# Reshaping a minibinder against an SH3 domain-containing protein

The target is an SH3 domain-containing protein from a candidate division WOR-3 bacterium.

Target sequence: MKLFKNGNYFSSRSRDYSWKEGKYFRYFKHGIWVLAILLMICSLFRKPDLYEKPGSKMTFAPDVKSDMKKYSLSVPLYSKPDKGSEILKSYTNVDEYFIFLERFKGQWIRVVDQDGDTGWISSYLLRFVPGR

Starting binder, 63 residues: MSEEEELQQKLKEYEQYAEARKKAAAASGSGSGSKKDQAELDYSMLEDLRMLRMMLEKLKKAQ

Here is the predicted structure of the unmutated complex.
């Protein structure tokens, strides 16, 4: 009685590995990398400062100042915390400073400029000035 | 190739794009069709550049 028929059927065939590497593993790997990058970005930018209270002074971050000058970029002041909203004014002077009023969804901050104009700017572009 | 080198390359490519866009706008003077579209692009470019540089800075400090 010489039966080798069923033993080979349970050997782990490489078809499952080939299929996974060709299609689902690629998506899984990319998703992990994208998620890790997003988490790192959120950790860097969305960390609340200890100075985050109404009335605190804010300025453009130093690297943002450099980019504004180097590439002639402006920063818009929005009427609502939404890129689809009306732009009230734009800033090209890197020495502008703002008074922090409030934050919306972590991404937007409501500020008052030196002229008394109020609006919304991305929190990614500003930083609190260390002071008191 | 390290992840720091890949990130530096992506940053360089983005900076080249930003500089080319600046030169095209200066040469044409009418490169933007809409004030809103131009401001939104400026805003996005500033955010992206800052994100790339902060990620690179973190990688350098981790070494």
């Amino acid at each position: 009685m010489k039966l080798f028929k069923n033993g080979n059927y349970f050997s782990s065939r490489s078809r499952d590995y080939s299929w996974k590497e060709g299609k689902y593993f690629r998506y899984f790997k990319h998703g992990i990398w994208v998620l890790a990058i997003l988490l790192m970005i959120c950790s860097l930018f969305r960390k609340p400062d200890l100075y985050e209270k109404p009335g605190s002074k804010m300025t453009f971050a130093p690297d943002v100042k450099s980019d504004m000058k180097k590439y002639s970029l402006s920063v818009p002041l929005y009427s609502k915390p939404d890129k689809g909203s009306e732009i009230l004014k734009s800033y090209t002077n890197v020495d502008e400073y703002f008074i922090f009023l409030e934050r919306f969804k972590g991404q937007w901050i409501r500020v008052v400029d030196q002229d008394g104009d109020t609006g919304w700017i991305s929190s990614y572009l500003l930083r609190f000035v260390p002071g008191r | 190739m390290s992840e720091e080198e890949e990130l530096q390359q992506k940053l360089k490519e983005y900076e080249q794009y930003a500089e080319a866009r600046k030169k095209a706008a200066a040469a044409s003077g009418s490169g933007s069709g809409s004030k809103k579209d131009q401001a939104e692009l400026d805003y996005s470019m500033l955010e992206d550049l800052r994100m790339l540089r902060m990620m690179l800075e973190k990688l350098k400090k981790a070494q």

Every structure and binding outcome here is a computed prediction, with no measurement behind it.

## 1. E47K+R50Y

Think of E47K+R50Y as a large downgrade to predicted binding. In the starting design, the binder's second helix forms salt bridges from Glu47 to target Lys83 and from Arg50 to target Asp63. Glu47 also hydrogen-bonds to target Ser122. The variant has no reliable bound structure, plausibly because lysine would repel Lys83 and tyrosine cannot supply arginine's charge. The starting design remains the baseline.

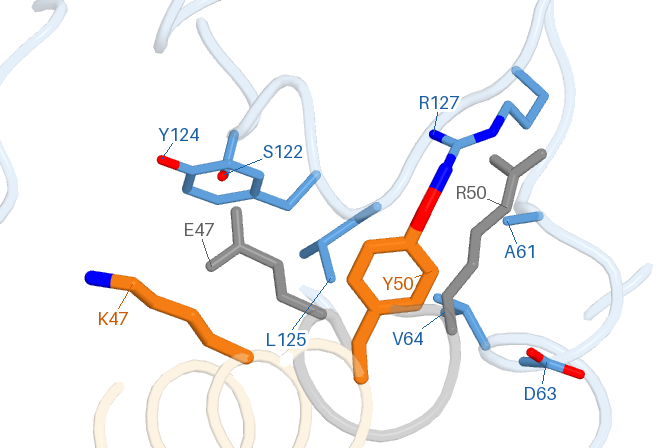
R50Y and E47K near target Asp63, Ser122 and Tyr124, with old side chains in gray, new ones in orange and target residues in blue. Here and below, any dashes link polar atoms that lie close in one sampled model; only those that persist from model to model count as bonds in the text.

## 2. R50H

Let's talk about R50H, which leaves predicted binding about the same. Histidine trades the salt bridge to target Asp63 for a hydrogen bond, keeps the bond to the Tyr124 backbone, and rests against Val64 and Tyr124. The binder moves and sheds contacts with target Gly84, Pro76 and Leu125, so gains and losses may cancel. The baseline stands.

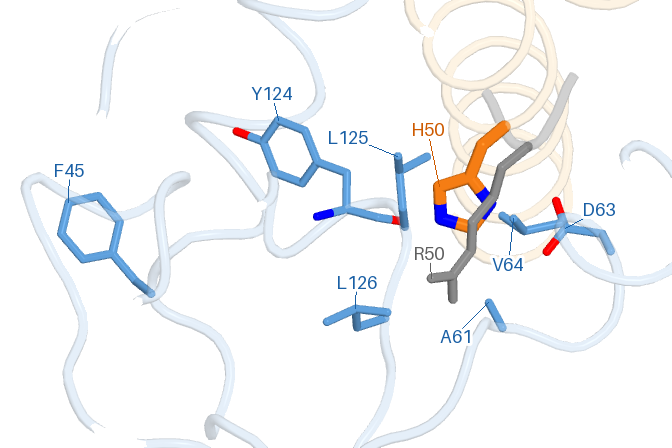
R50H beside target Asp63, Val64 and Tyr124.

## 3. Y43Q+M51N

Y43Q+M51N is likely an improvement in predicted binding. On the second helix, Gln43 gives up tyrosine's contacts with target Lys83, Trp108, Ser122 and Leu125, keeps Pro76, and hydrogen-bonds to Tyr78. Asn51 lets go of target Tyr124.

Shedding so much contact is an unexpected way to gain. Perhaps the helix settles better, since binder Lys36 now reaches target Ile87 and binder Leu46 reaches Val64. Neither replacement can be credited alone, and both enter the baseline.

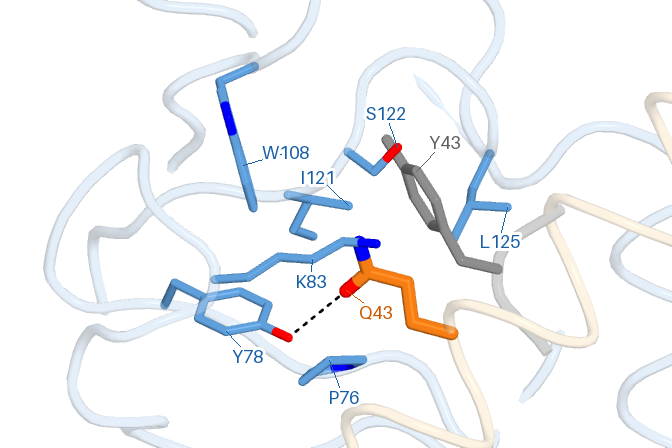
Y43Q among target Pro76, Tyr78, Trp108 and Ser122.

## 4. A39L

With A39L, the binder's predicted affinity rises. Ala39, early in the second helix, touches only target Pro76, while leucine extends to Ile87 and Ser90 as well. Covering more of this largely nonpolar patch seems to outweigh the lost hydrogen bonds from binder Asp42 to the Ser74 side chain and from binder Gln43 to Tyr78. Leu39 is carried forward.

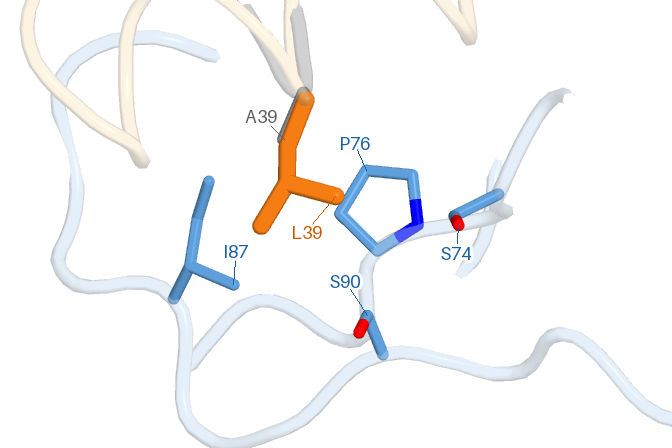
A39L near target Pro76, Ile87 and Ser90, with the old binder laid onto the new pose.

## 5. E47H+L49S+R50V

Think of E47H+L49S+R50V as a steep drop in expected binding. The binder loses the charges that pair with target Lys83 and Asp63, along with the leucine that lies against Asp67 and Tyr71. No dependable complex emerges. Serine and valine also favor helices less than the residues they replace, so several causes are possible. The variant is dropped.

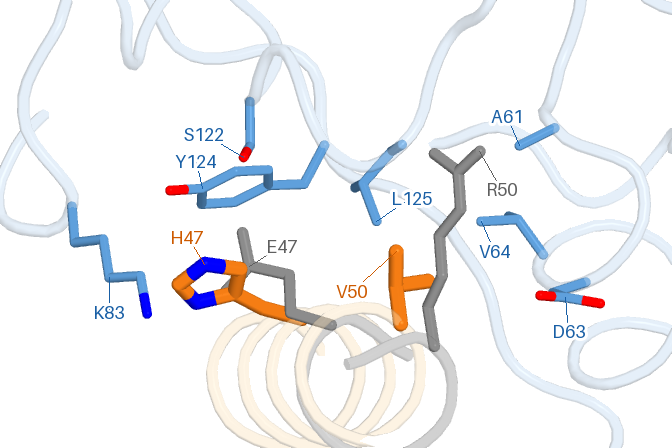
R50V and E47H near target Asp63, Lys83 and Tyr124.

## 6. Q43R

Let's talk about Q43R: it hardly changes predicted binding. Arginine keeps the contact with target Pro76 and adds packing and a hydrogen bond at Tyr78. However, binder Glu47 loses its salt bridge to target Lys83, and binder Leu46 leaves Val64. These losses may offset the gain, and the baseline keeps Gln43.

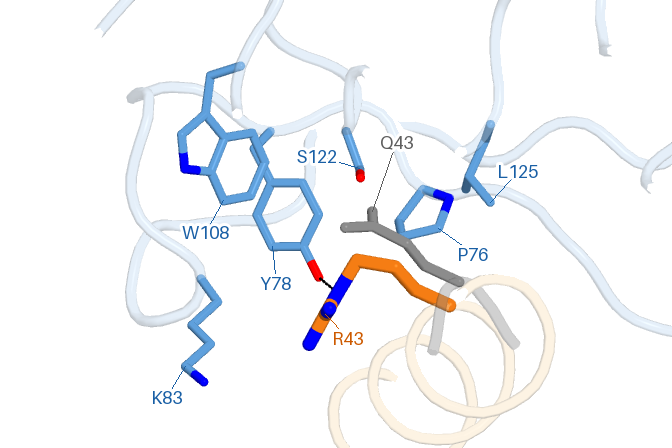
Q43R beside target Pro76, Tyr78 and Lys83.

## 7. K10W

K10W is likely a wash for predicted binding. Position 10, in the binder's first helix, has no lasting contact with the target as lysine or as tryptophan. A large aromatic ring presumably needs a surface to lie against before it can contribute. Lys10 stays.

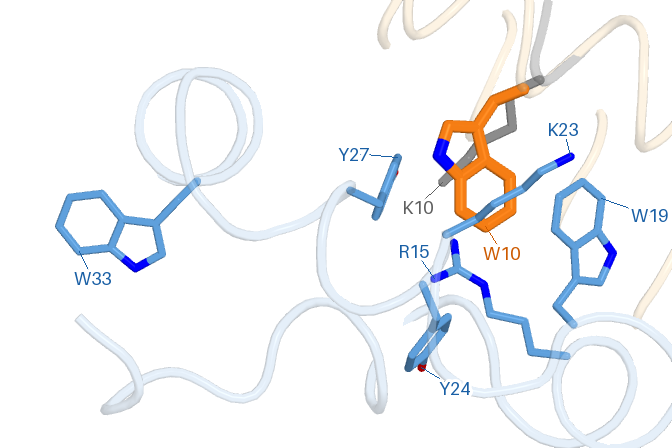
K10W with target Trp19, Tyr24 and Tyr27.

## 8. L46W+L49Y

When L46W+L49Y goes in, computed affinity falls sharply. In the baseline, binder Leu46 nestles among target Val64, Asp67, Met68, Leu73 and Leu125, while Leu49 meets Asp67 and Tyr71. With the aromatic pair, the binder cannot be placed reliably. The rings may be too bulky for this central site, though either could be responsible. Both leucines stay.

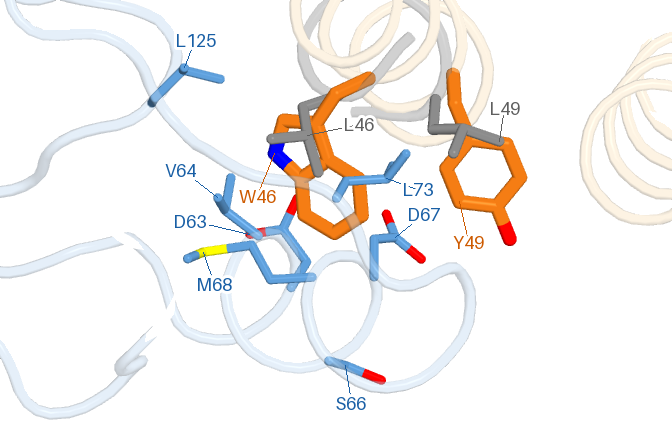
L46W and L49Y near target Asp67, Met68 and Leu73, with the variant laid onto the earlier design's pose.

## 9. K36H+E40V

Think of K36H+E40V as an upgrade to predicted binding. Near the start of the second helix, Lys36 hydrogen-bonds to the backbone of target Gly84 and Ser85. His36 instead bonds to the backbone of Lys83 and Ser85, with its ring against Gly84 and Ile87. Val40 sits against target Tyr78 and Lys83, which glutamate only grazes, and binder Gln43 regains its bond to Tyr78. Compact side chains may fit this loop better, and the pair joins the baseline.

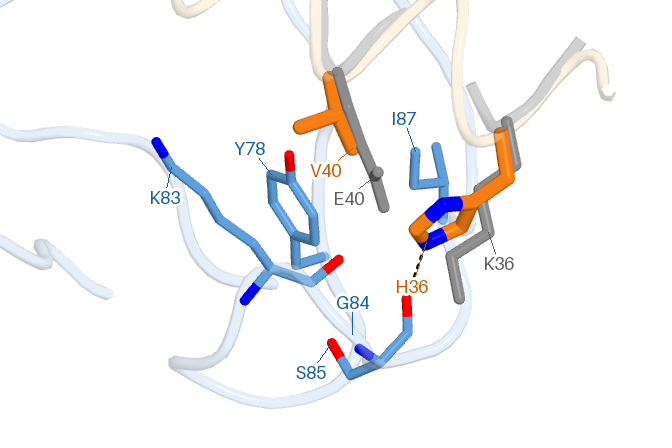
K36H and E40V beside target Tyr78, Lys83, Gly84, Ser85 and Ile87.

## 10. M45V+E47K+R50Q

Let's talk about M45V+E47K+R50Q, which badly hurts modelled binding. No credible bound arrangement is found. The salt bridges to target Lys83 and Asp63 again lose their binder partners, and valine shortens the side chain that touches target Leu73. Disrupted charge pairing is a reasonable suspect, although no replacement is isolated. The baseline is unchanged.

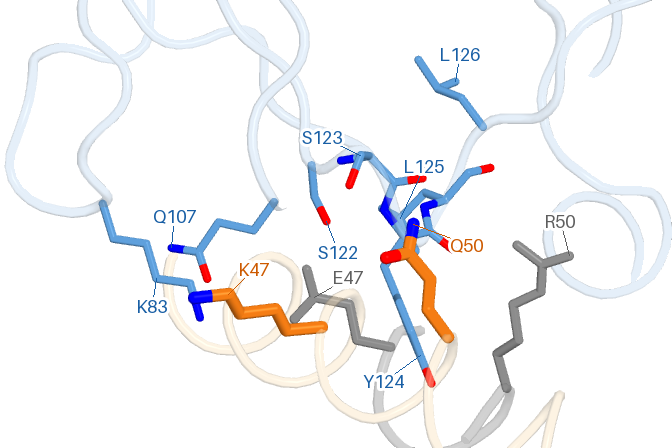
R50Q and E47K near target Lys83, Ser122 and Tyr124, with the variant laid onto the earlier design's pose.

## 11. E6M+L59V

E6M+L59V is likely neutral for predicted binding. These positions lie near opposite ends of the binder, and neither holds on to the target before or after. Binder Asp42 gains some packing against target Ser74, to no evident benefit. Neither replacement is kept.

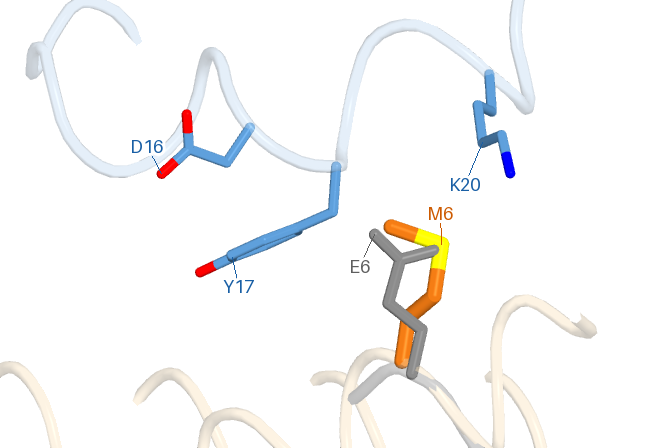
E6M with target Asp16, Tyr17 and Lys20, the old binder laid onto the new pose.

## 12. E3L+M45L+R50H

Through E3L+M45L+R50H, the binder's predicted affinity climbs. Position 3 stays clear of the target, and Leu45 takes over methionine's contact with target Leu73. His50 hydrogen-bonds to target Asp63 and lies against Val64 and Tyr124, giving up arginine's salt bridge and its bond to the Tyr124 backbone. Binder Leu46 loses touch with Val64.

R50H alone is neutral in variant 2, so the gain may come from its companions or from the intervening changes to the binder's context. All three replacements enter the baseline.

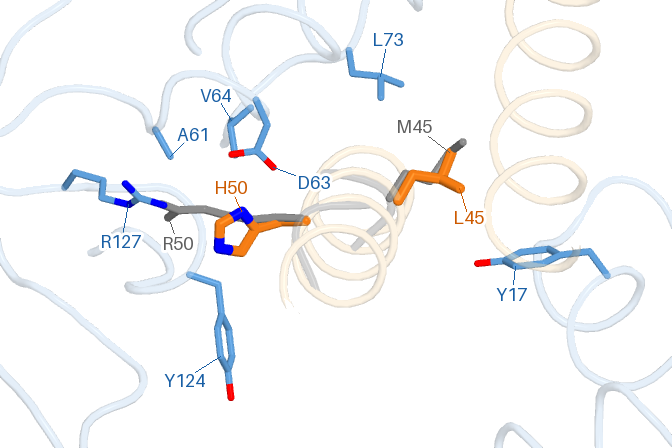
R50H and M45L near target Asp63, Val64, Leu73 and Tyr124, with the old binder laid onto the new pose.

## 13. K58A

Think of K58A as a neutral replacement for predicted binding. Late in the second helix, lysine has no persistent partner, and alanine merely brushes target Leu39. A new contact between binder Leu3 and target Ala36 brings no clear advantage. The baseline keeps Lys58.

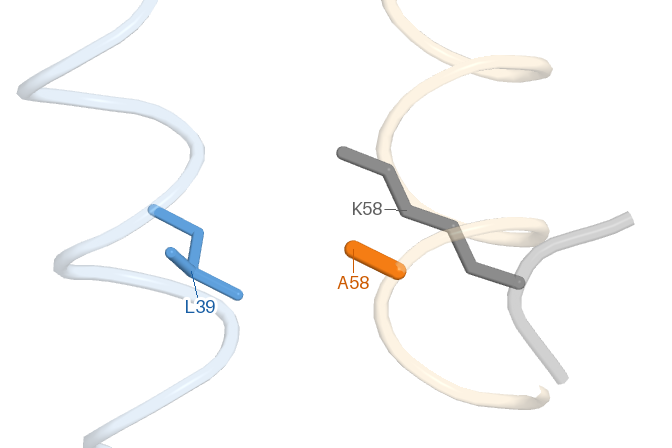
K58A near target Leu39.

## 14. Y14F+A18P+E19S

Let's talk about Y14F+A18P+E19S. It greatly weakens predicted binding. Phe14 loses tyrosine's contact with target Phe28, and Ser19 loses glutamate's faint touch on target Tyr71. Pro18 still meets Tyr71, but binder Glu15 and Lys22 no longer do, and Lys22 drops its hydrogen bond to the target's Lys70 backbone. Proline interrupts helical hydrogen bonding, so a distorted first helix is a plausible, unproven cause. The variant is set aside.

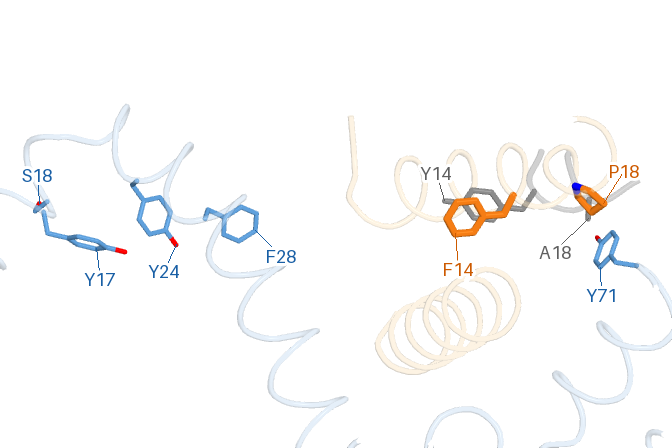
Y14F and A18P near target Phe28 and Tyr71.

## 15. L7V+Q43R

L7V+Q43R is likely a setback for predicted binding. Position 7 does not engage the target with either side chain. Arg43 still touches target Pro76 and Tyr78, but lacks glutamine's hydrogen bond and brings positive charge close to Lys83. The binder repositions, losing links to target Tyr71 and Ser85. Since Q43R is neutral in variant 6, any repulsion may depend on context, and Val7 may contribute. The baseline holds.

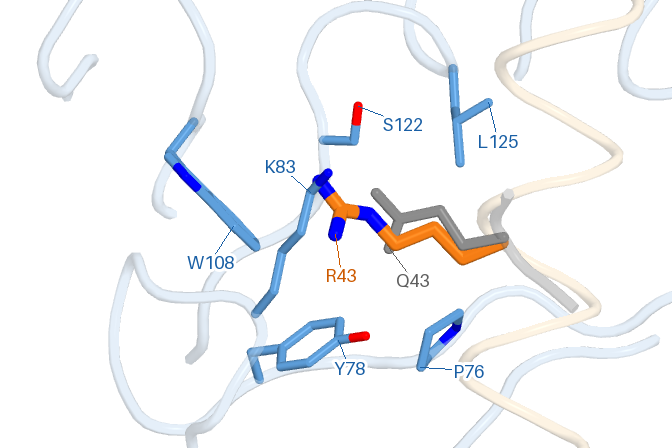
Q43R near target Pro76, Tyr78 and Lys83.

## 16. M1P+M55A

With M1P+M55A in place, expected affinity holds steady. Neither the binder's first residue nor position 55, in the second helix, has a stable target contact before or after. The binder moves and its Arg53 gains contact with target Asp63, apparently to little effect. Both methionines remain.

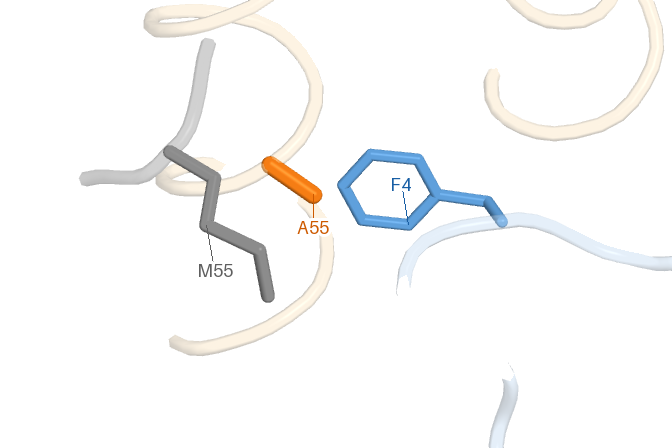
M55A with target Phe4.

## 17. L41K

Think of L41K as making little difference to predicted binding. Position 41 belongs to the second helix, but neither leucine nor lysine settles against the target. That may be why a new charge is tolerated, even as the binder's placement changes. The baseline retains leucine.

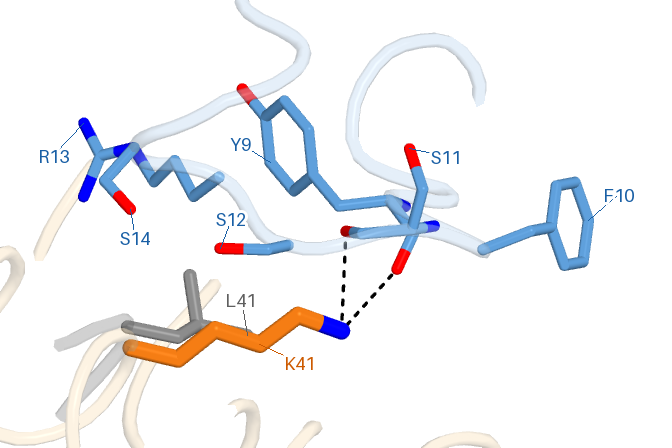
L41K with target Tyr9, Phe10 and Arg13.

## 18. L7D+L41K

Let's talk about L7D+L41K, which severely reduces computed binding. Neither position has a lasting target contact before or after, so the interface offers no explanation. L41K alone is neutral on this same baseline, which points to Asp7 or the combination. Aspartate is a poor helix former and might unsettle the binder's own fold, a reading that also fits the decline with Val7. The variant is discarded.

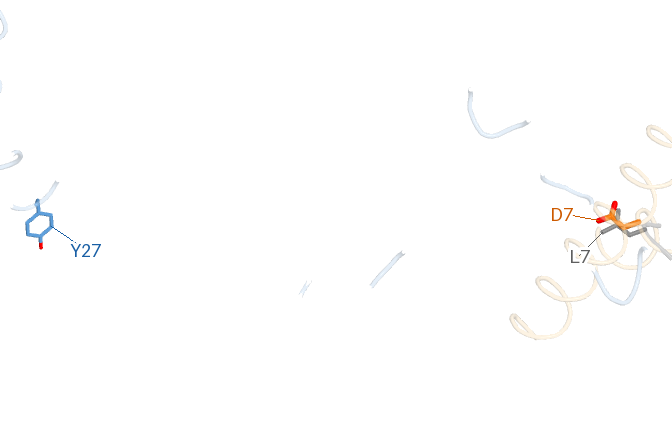
L7D with target Tyr27.

## 19. E6W+Q43E+L49K

E6W+Q43E+L49K is likely a major setback for predicted binding. Trp6 gains contact with target Val34, and Glu43 keeps glutamine's contacts while adding a salt bridge to target Lys83. However, Lys49 loses leucine's contact with target Tyr71, the binder moves, and its Asp42 releases the target's Ser74 backbone. Those central losses may outweigh the additions, though the blame cannot be divided. The baseline is retained.

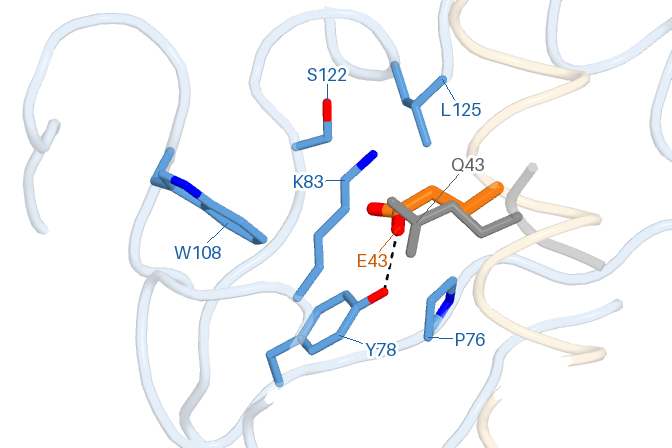
Q43E beside target Pro76, Tyr78 and Lys83.

## What this target wants

The best design is variant 12, carrying E3L+K36H+A39L+E40V+Y43Q+M45L+R50H+M51N. Its interface is modelled with confidence, and its predicted binding is far better than the starting design's.

Final sequence: MSLEEELQQKLKEYEQYAEARKKAAAASGSGSGSKHDQLVLDQSLLEDLHNLRMMLEKLKKAQ

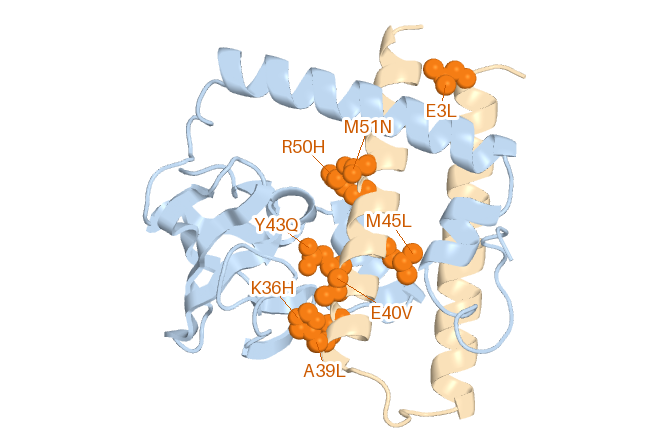
The final complex, with the target in pale blue, the binder in pale orange and side chains that differ from the start as orange spheres.

The predictions favor a second helix with medium-sized nonpolar side chains: binder Leu39 against target Pro76 and Ile87, Val40 against Tyr78, Leu45 and Leu46 around Leu73, and Leu49 against Tyr71. Of these, only Leu39 shows its benefit as a lone replacement.

Around them, the predictions favor matched polar partners. Binder His36 and Asp42 hydrogen-bond to the target backbone, and Gln43 to Tyr78. Binder Glu47 pairs with target Lys83, and Arg53 with Asp67. At position 50, arginine and histidine both serve, each able to bond with target Asp63. The first helix adds support, with binder Tyr14 against target Phe28 and Glu15, Ala18 and Lys22 around Tyr71.

The predictions disfavor replacing positions 47 and 50 together, putting aromatics at both 46 and 49, and combinations that remove Leu49 or put proline in the first helix. Most replacements away from the interface change little, but Leu7 appears worth keeping even though it makes no steady contact with the target.